The target was SsrA-binding protein from the Parcubacteria group, with the sequence: MKEYATNPKANFDYEILETVEAGLVLKGYEVKSIKTGKVSIKGSYVKIINGIPELIGATISPYQPSNMPETYDPQQTRKLLMSKKQINVLVGLSHSQGLTLIPLKLYENHHRVKLLVGVAKGKKKHDKRRSIKKKDLARARQRGITED

The starting design was a 93-residue minibinder: DIEKDRELLLKAIEEMREMDDDELAQGIVELIIFLFSGEDDEFDDFIDEKFSEDDVEQLQIYAYIFMGHDDPSKTDVETMRAFLDFIEEVLNR

Backbone model:
Amino acid sequence: MKEYATNPKANFDYEILETVEAGLVLKGYEVKSIKTGKVSIKGSYVKIINGIPELIGATISPYQPSNMPETYDPQQTRKLLMSKKQINVLVGLSHSQGLTLIPLKLYENHHRVKLLVGVAKGKKKHDKRRSIKKKDLARARQRGITED
Amino acid sequence: DIEKDRELLLKAIEEMREMDDDELAQGIVELIIFLFSGEDDEFDDFIDEKFSEDDVEQLQIYAYIFMGHDDPSKTDVETMRAFLDFIEEVLNR
Repeated sequence: MKEYATNPKANFDYEILETVEAGLVLKGYEVKSIKTGKVSIKGSYVKIINGIPELIGATISPYQPSNMPETYDPQQTRKLLMSKKQINVLVGLSHSQGLTLIPLKLYENHHRVKLLVGVAKGKKKHDKRRSIKKKDLARARQRGITED
Repeated sequence: DIEKDRELLLKAIEEMREMDDDELAQGIVELIIFLFSGEDDEFDDFIDEKFSEDDVEQLQIYAYIFMGHDDPSKTDVETMRAFLDFIEEVLNR
């Protein structure tokens, strides 16, 4: 398992409650940039928009600029590969709990580039929300175990 | 069990060849997600045994073709059939 980028400040700024692994929809030149270390996930986040999970704000810099489209945006949004079940759970948690989806690391597993996404709660803003979140997270886990 | 996983996927490919175009497009997306999001050690061993690095690179290209652009034009039937042929060829090596 090779790690290409990490977001170590995530654990400083957030309490990580759960993690989910996702694939990414990438062009070949983006995969090459990632594998040569031309990638940062610092300051990025994940949103699910109309049922589509997206990585926003990650930077994938050109490995070889002559092979890139003229209009390539290194910070363009990228779609994630997640199962529908995972998407539905994350939408429920994000909506009802005010939780944030934070990229934790970008890595390779058996030649597949993957993103570890944390379900996260901000540390400074949530004293009142903390007791509610604990209760709602316990219920979400029960539903995830028993739902199919 | 690597051989069981191979047989299940080959059966899925056979069923997908009988789908209409809309069903086939959805099935391909689901199969790509499955191939990238599988998480147990046995499935990881299956992927490592059957899919070379070049095969995974080809899978990544197909993921972009079927899922990756801002203007989702219809992917033509020939490209969908080529994907099924690619998976079947990998599984039958």

The site combined hydrophobic residues with a basic patch. Binder Ile33, Phe36 and Met67 lay against target Leu81, Tyr64 covered target Val25 to Lys27, and Gln60 reached the backbone of target Leu24. Binder Asp44 and Glu53 formed salt bridges with target Arg112 and Lys35, respectively. All structures were predicted, and the binding outcomes were computed from them rather than measured. Each candidate was compared with the template from which it was made, the best design up to that point.

The first candidate, Glu39Tyr with Asp44Glu and Glu53Leu, was predicted to bind the target far worse. In helix 3, Glu44 kept the salt bridge to target Arg112 and added one to Lys114, while Tyr39 found no steady partner. In helix 4, Leu53 still lay against target His111 but could not pair with Lys35, a loss that may have outweighed the added bridge.

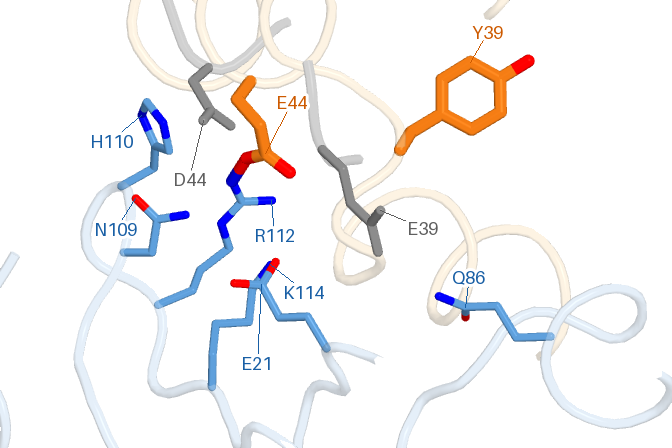
Asp44Glu and Glu39Tyr near target Glu21, Arg112 and Lys114, with old side chains gray, new ones orange and target residues blue. Dashes in these pictures mark polar contacts in a single prediction; only those that persist from model to model count as bonds in the text.

Gly38Ser, Glu39Ser and Met80Gln were together computed to stabilize binding, and this candidate became the template. Loop residue 38, previously at the fringe of the interface, now made backbone hydrogen bonds to target Arg112 and Lys114. Ser39 hydrogen-bonded to target Glu21, which a glutamate would tend to repel. Position 80 in helix 5 had no steady contact in either form, so the loop was the likelier source of the gain.

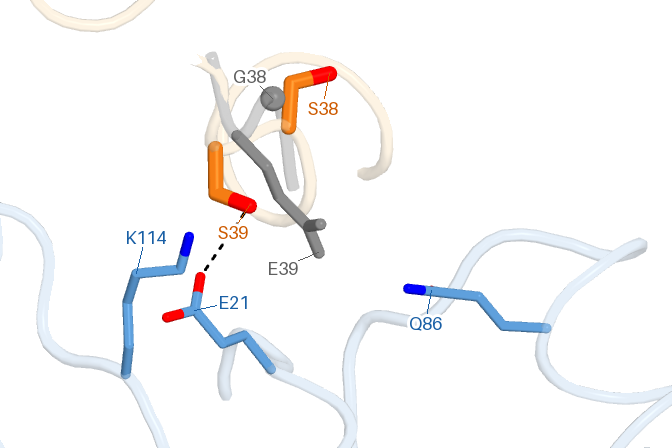
Gly38Ser and Glu39Ser beside target Glu21, Gln86 and Lys114.

According to the prediction, the candidate with Ile32Leu, Asp48Glu and Gln60Arg bound far worse than the template. It could not be placed reliably on the target, so its contacts offered no explanation. In the template, Ile32 had grazed target Leu81, Asp48 had rested on target His110, and Gln60 had fitted against target Leu24 and Val31, where a long, positive arginine may have been hard to accommodate.

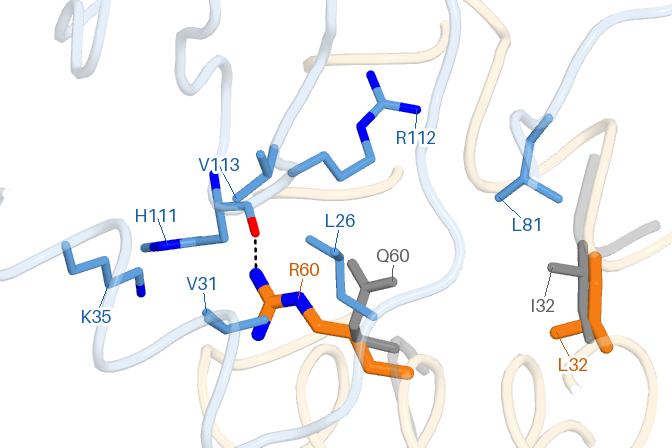
Gln60Arg and Ile32Leu with target Leu26, Val31, Lys35 and Leu81.

Carrying Ser38Glu, Phe51Thr and Gln60Tyr, the binder greatly underperformed the template in modelled binding. Tyr60 lay against target Leu26 and Val31 and hydrogen-bonded to the backbone of Val113 instead of Leu24. Glu38 left target Arg112 and Lys114 for Ser83, and Thr51 lost a marginal contact. Despite new contacts elsewhere, the Glu53 salt bridge disappeared, suggesting a less favorable seating of the binder.

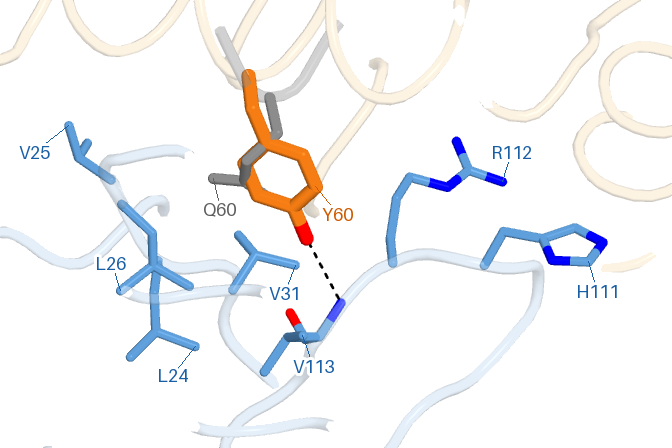
Gln60Tyr among target Leu24, Leu26, Val31 and Val113.

For the Phe36His and Asp44Tyr candidate, predicted affinity fell sharply. In helix 2, His36 kept its contacts with target Leu81 and Lys114 but no longer lay against Arg112. Tyr44 touched that arginine and hydrogen-bonded to target Glu21, but had no charge for a salt bridge. Binder Ile47 also drew away from the arginine, so a weaker hold on this residue was a plausible cause.

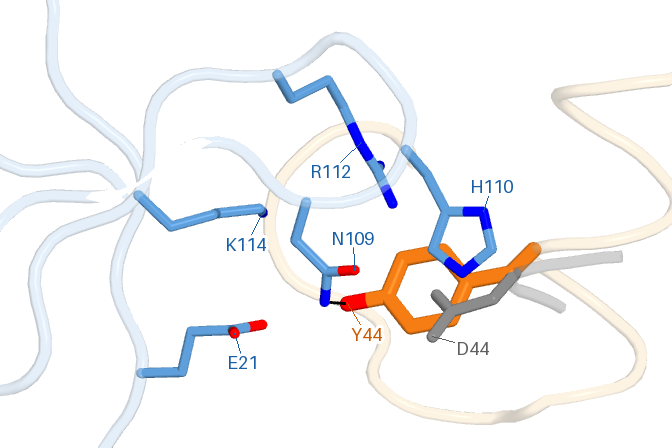
Asp44Tyr with target Glu21, His110 and Arg112.

With Ile28Val, Gln60Asn and Gln80Met, the modelled hold on the target was far looser. Positions 28 and 80 had no steady contacts before or after. Asn60, one methylene shorter than glutamine, lost the hydrogen bond to the backbone of target Leu24 and only brushed Leu26 and Val31. The amide apparently needed the full reach of glutamine.

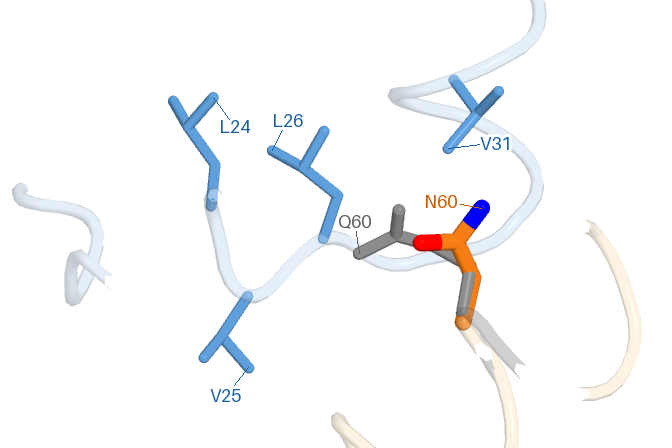
Gln60Asn beside target Leu24, Val25, Leu26 and Val31.

The Asp44Gln, Phe51Trp and Ser52Asp candidate was predicted to bind far worse. Neutral Gln44 reduced the salt bridge with target Arg112 to a hydrogen bond, and loop residues 51 and 52 remained peripheral. Binder Asp48 took over the pairing with the arginine, but Ser38 lost its bond to target Lys114 and Glu53 came off target His111. A bridge from another position seemed insufficient compensation.

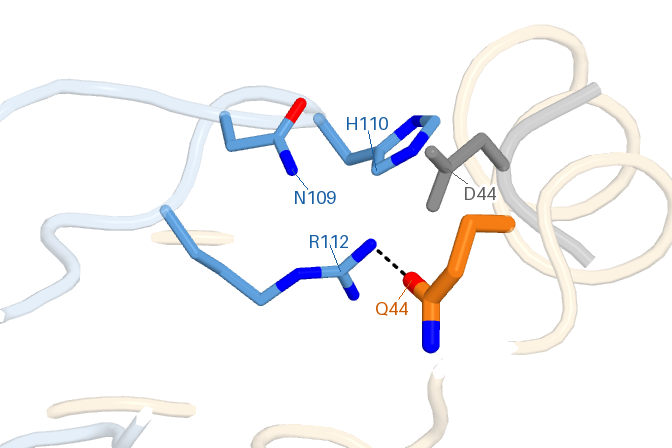
Asp44Gln near target Asn109, His110 and Arg112.

Ser39Asn, Ser52Leu and His69Asp were computed to destabilize binding. Two loop hydrogen bonds were lost, one from residue 39 to target Glu21 and a backbone bond between residue 69 and target Lys79. Leu52, like the serine before it, only skimmed target His111. Either lost bond could have contributed to the decline.

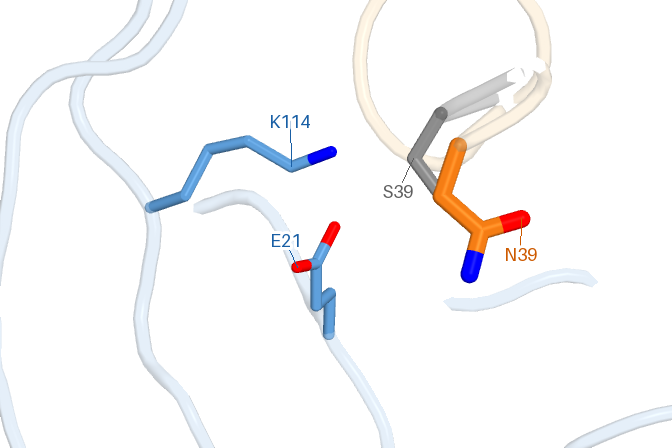
Ser39Asn with target Glu21 and Lys114.

In the prediction, the Leu35Met and Glu53Leu candidate bound far worse than the template. Binder Met35 preserved the backbone hydrogen bond to target Arg112, although Ile47 no longer rested on that arginine. Leu53 again kept contact with target His111 while giving up the salt bridge to Lys35, which suggested that packing alone could not replace the charge.

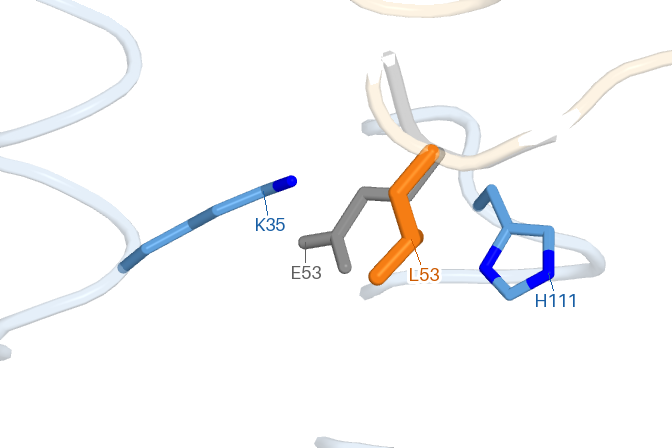
Glu53Leu beside target Lys35 and His111.

The binder carrying Phe36Leu and Val56Ile outperformed the template in predicted binding, and both changes were carried forward. Leu36 lay against target Leu81 and Arg112 as phenylalanine had, though without the backbone bond to Lys114, and binder Ser37 now settled onto target Leu81. In helix 4, Ile56 met target His111 and Arg112 with one more carbon than valine. The partners changed little, so a closer hydrophobic fit was only a tentative explanation.

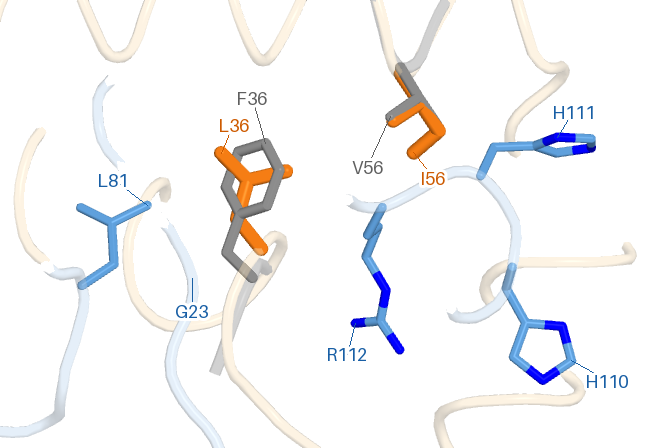
Phe36Leu and Val56Ile with target Leu81, His111 and Arg112.

For the Ile47Glu and Glu53Phe candidate, computed affinity dropped steeply. In helix 3, Glu47 turned a marginal contact into a salt bridge with target Arg112, while Phe53 stayed on target His111 but lost the bridge to Lys35. As in the first candidate, an extra ion pair elsewhere did not appear to make up for this one.

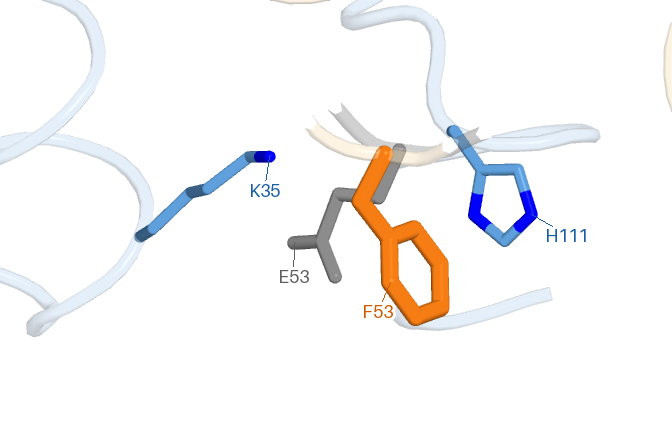
Glu53Phe next to target Lys35 and His111.

Ile33Thr, Ser37Ala and His69Gly tightened the modelled hold on the target and gave a new template. In helix 2, Thr33 retained the packing against target Leu81 and Met82, and Ala37 retained both the Leu81 contact and a backbone bond to target Lys114. Gly69 made a backbone hydrogen bond to target Lys79, which histidine had by then only grazed. Glycine's flexibility or alanine's preference for helices may have helped, but neither was tested alone.

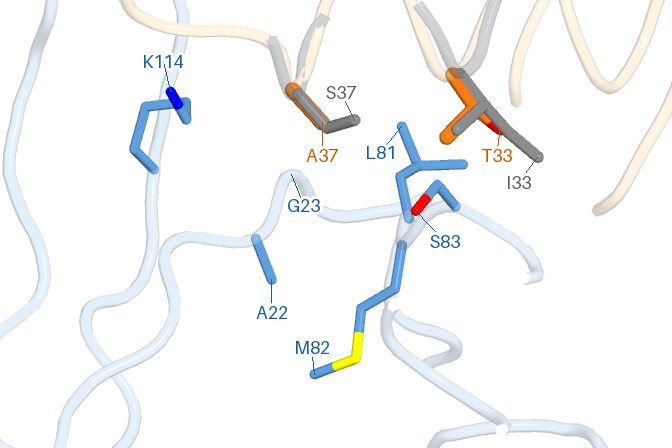
Ser37Ala and Ile33Thr near target Leu81, Met82 and Lys114.

The Ser39His and Ala63Leu candidate was expected to bind far worse, and no reliable arrangement of the complex emerged. In the template, Ser39 bonded to target Glu21, and Ala63 in helix 4 sat just within reach of target Val25. Larger side chains may have crowded either position, though there were no dependable contacts to confirm it.

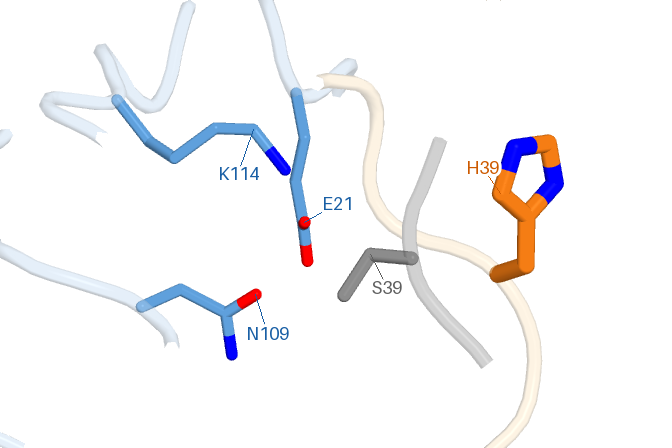
Ser39His, superimposed on the template's pose, with target Glu21, Asn109 and Lys114.

Ser38Asp, Asp44Thr and Ile56Gln were computed to be strongly destabilizing for binding. All three weakened contacts with target Arg112: Asp38 lost the backbone hydrogen bond, Thr44 lost the salt bridge, and polar Gln56 scarcely reached the residue that isoleucine had pressed against. Binder Ala37, Glu53 and Gln60 also lost contacts, suggesting that the disturbance spread across the interface.

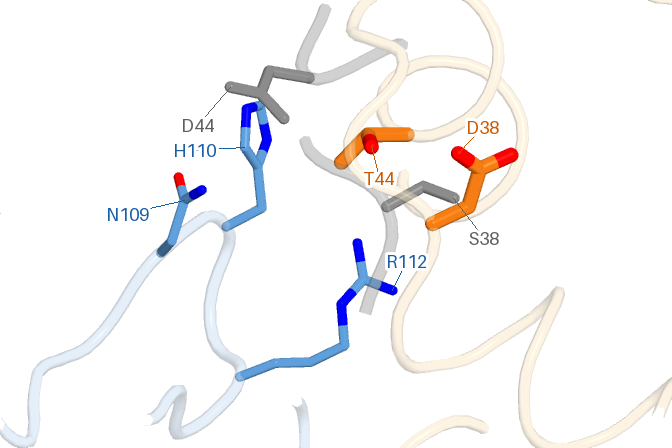
Asp44Thr and Ser38Asp beside target Asn109, His110 and Arg112.

According to the prediction, the Ser39Asn and Ala63Trp candidate bound far worse than the template. Its position on the target was uncertain, leaving no contacts to interpret. An earlier candidate with Ser39Asn had lost the bond to target Glu21 yet still docked, whereas neither candidate with a larger residue 63 docked reliably. This pointed to limited room near target Val25.

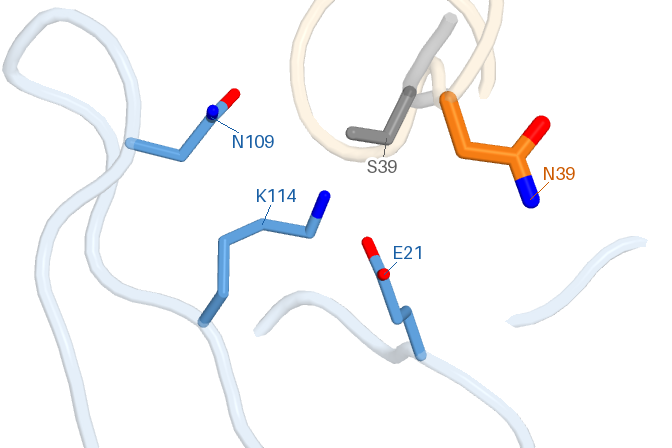
Ser39Asn, overlaid on the template's pose, near target Glu21, Asn109 and Lys114.

With Ser38Pro, Ser39Arg and Ile56Val, the binder fell far short of the template in modelled binding. Pro38 lay against target Glu21, Ala22 and Lys114 but lost the backbone bond to Arg112, perhaps because its ring constrained the loop. Arg39 made no steady contact, despite a charge complementary to target Glu21. Val56 met only target His111, and binder Ala37 lost its backbone bond.

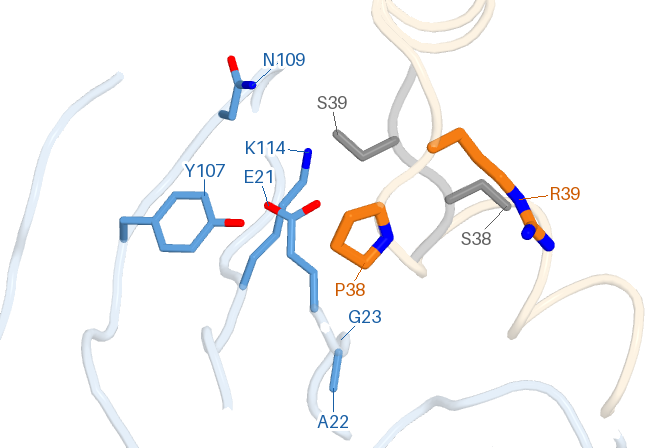
Ser38Pro and Ser39Arg with target Glu21, Ala22 and Lys114.

For the Ser38Thr, Asp44Ser and Glu53Leu candidate, predicted affinity fell. Thr38 moved its backbone bond from target Arg112 to Lys114. Ser44 and Leu53 stayed against target His110 and His111, respectively, but both salt bridges were gone, the likely cost of removing the charges. The contacts did not explain why the decline was smaller than in the other Glu53Leu candidates.

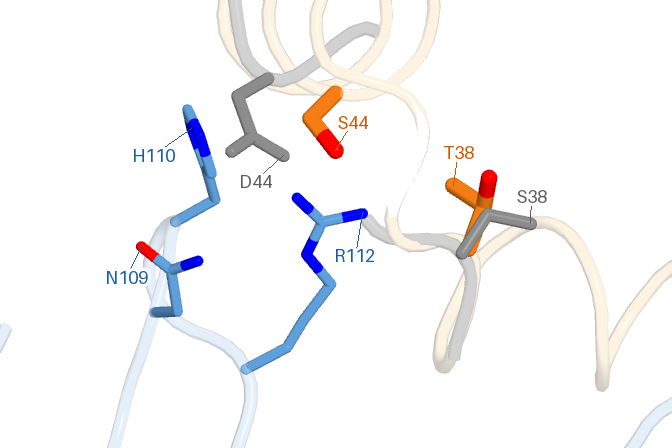
Asp44Ser and Ser38Thr near target Asn109, His110 and Arg112.

Gln26Ile, Asp41Glu and Phe46Leu left the modelled hold about the same, and the template was retained. In helix 2, Ile26 gave up only a glancing contact with target Lys84. Positions 41 and 46 in helix 3 had no steady target contact in either form, consistent with their tolerating these conservative changes.

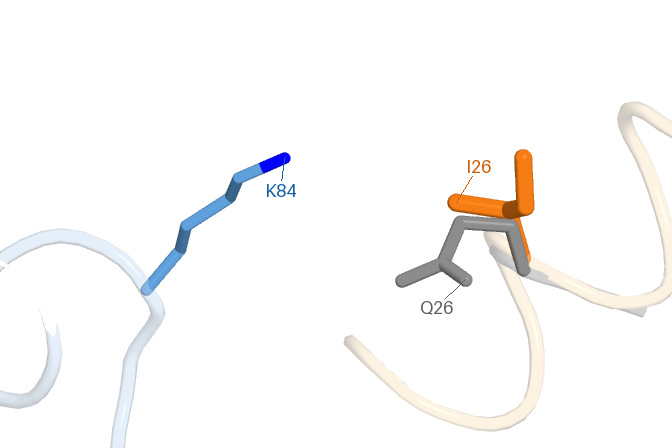
Gln26Ile beside target Lys84.

The best design was therefore the twelfth candidate, which carried Ile33Thr, Phe36Leu, Ser37Ala, Gly38Ser, Glu39Ser, Val56Ile, His69Gly and Met80Gln. Its interface was modelled with confidence, and it was predicted to bind far better than the starting design. Its sequence was: DIEKDRELLLKAIEEMREMDDDELAQGIVELITFLLASSDDEFDDFIDEKFSEDDIEQLQIYAYIFMGGDDPSKTDVETQRAFLDFIEEVLNR

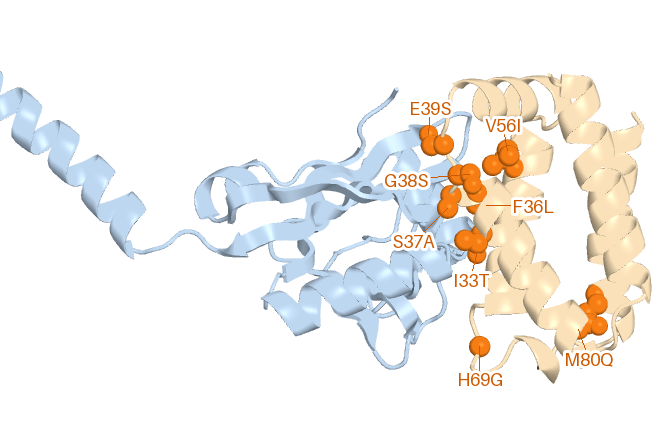
The final complex, with the target pale blue, the binder pale orange and side chains that differ from the start as orange spheres.

Because changes always came in groups, the preferences of single positions remained inferences. The predictions favored three polar anchors on the binder: Asp44 paired with target Arg112, Glu53 paired with target Lys35, and Gln60 reaching the backbone of target Leu24. Around these they favored aliphatic side chains at 36 and 56, against target Leu81, His111 and Arg112, and compact Thr33 and Ala37 on target Leu81. Binder Tyr64 and Met67 covered the surface around target Val25 but were never varied. In the binder's loops, small residues fared best, with serines at 38 and 39 and glycine at 69 hydrogen-bonding to target Arg112, Glu21 and Lys79, respectively. The predictions disfavored removing the charge at 44 or 53, shortening or enlarging Gln60, placing an acid or proline at 38, and adding bulk at 39 or 63.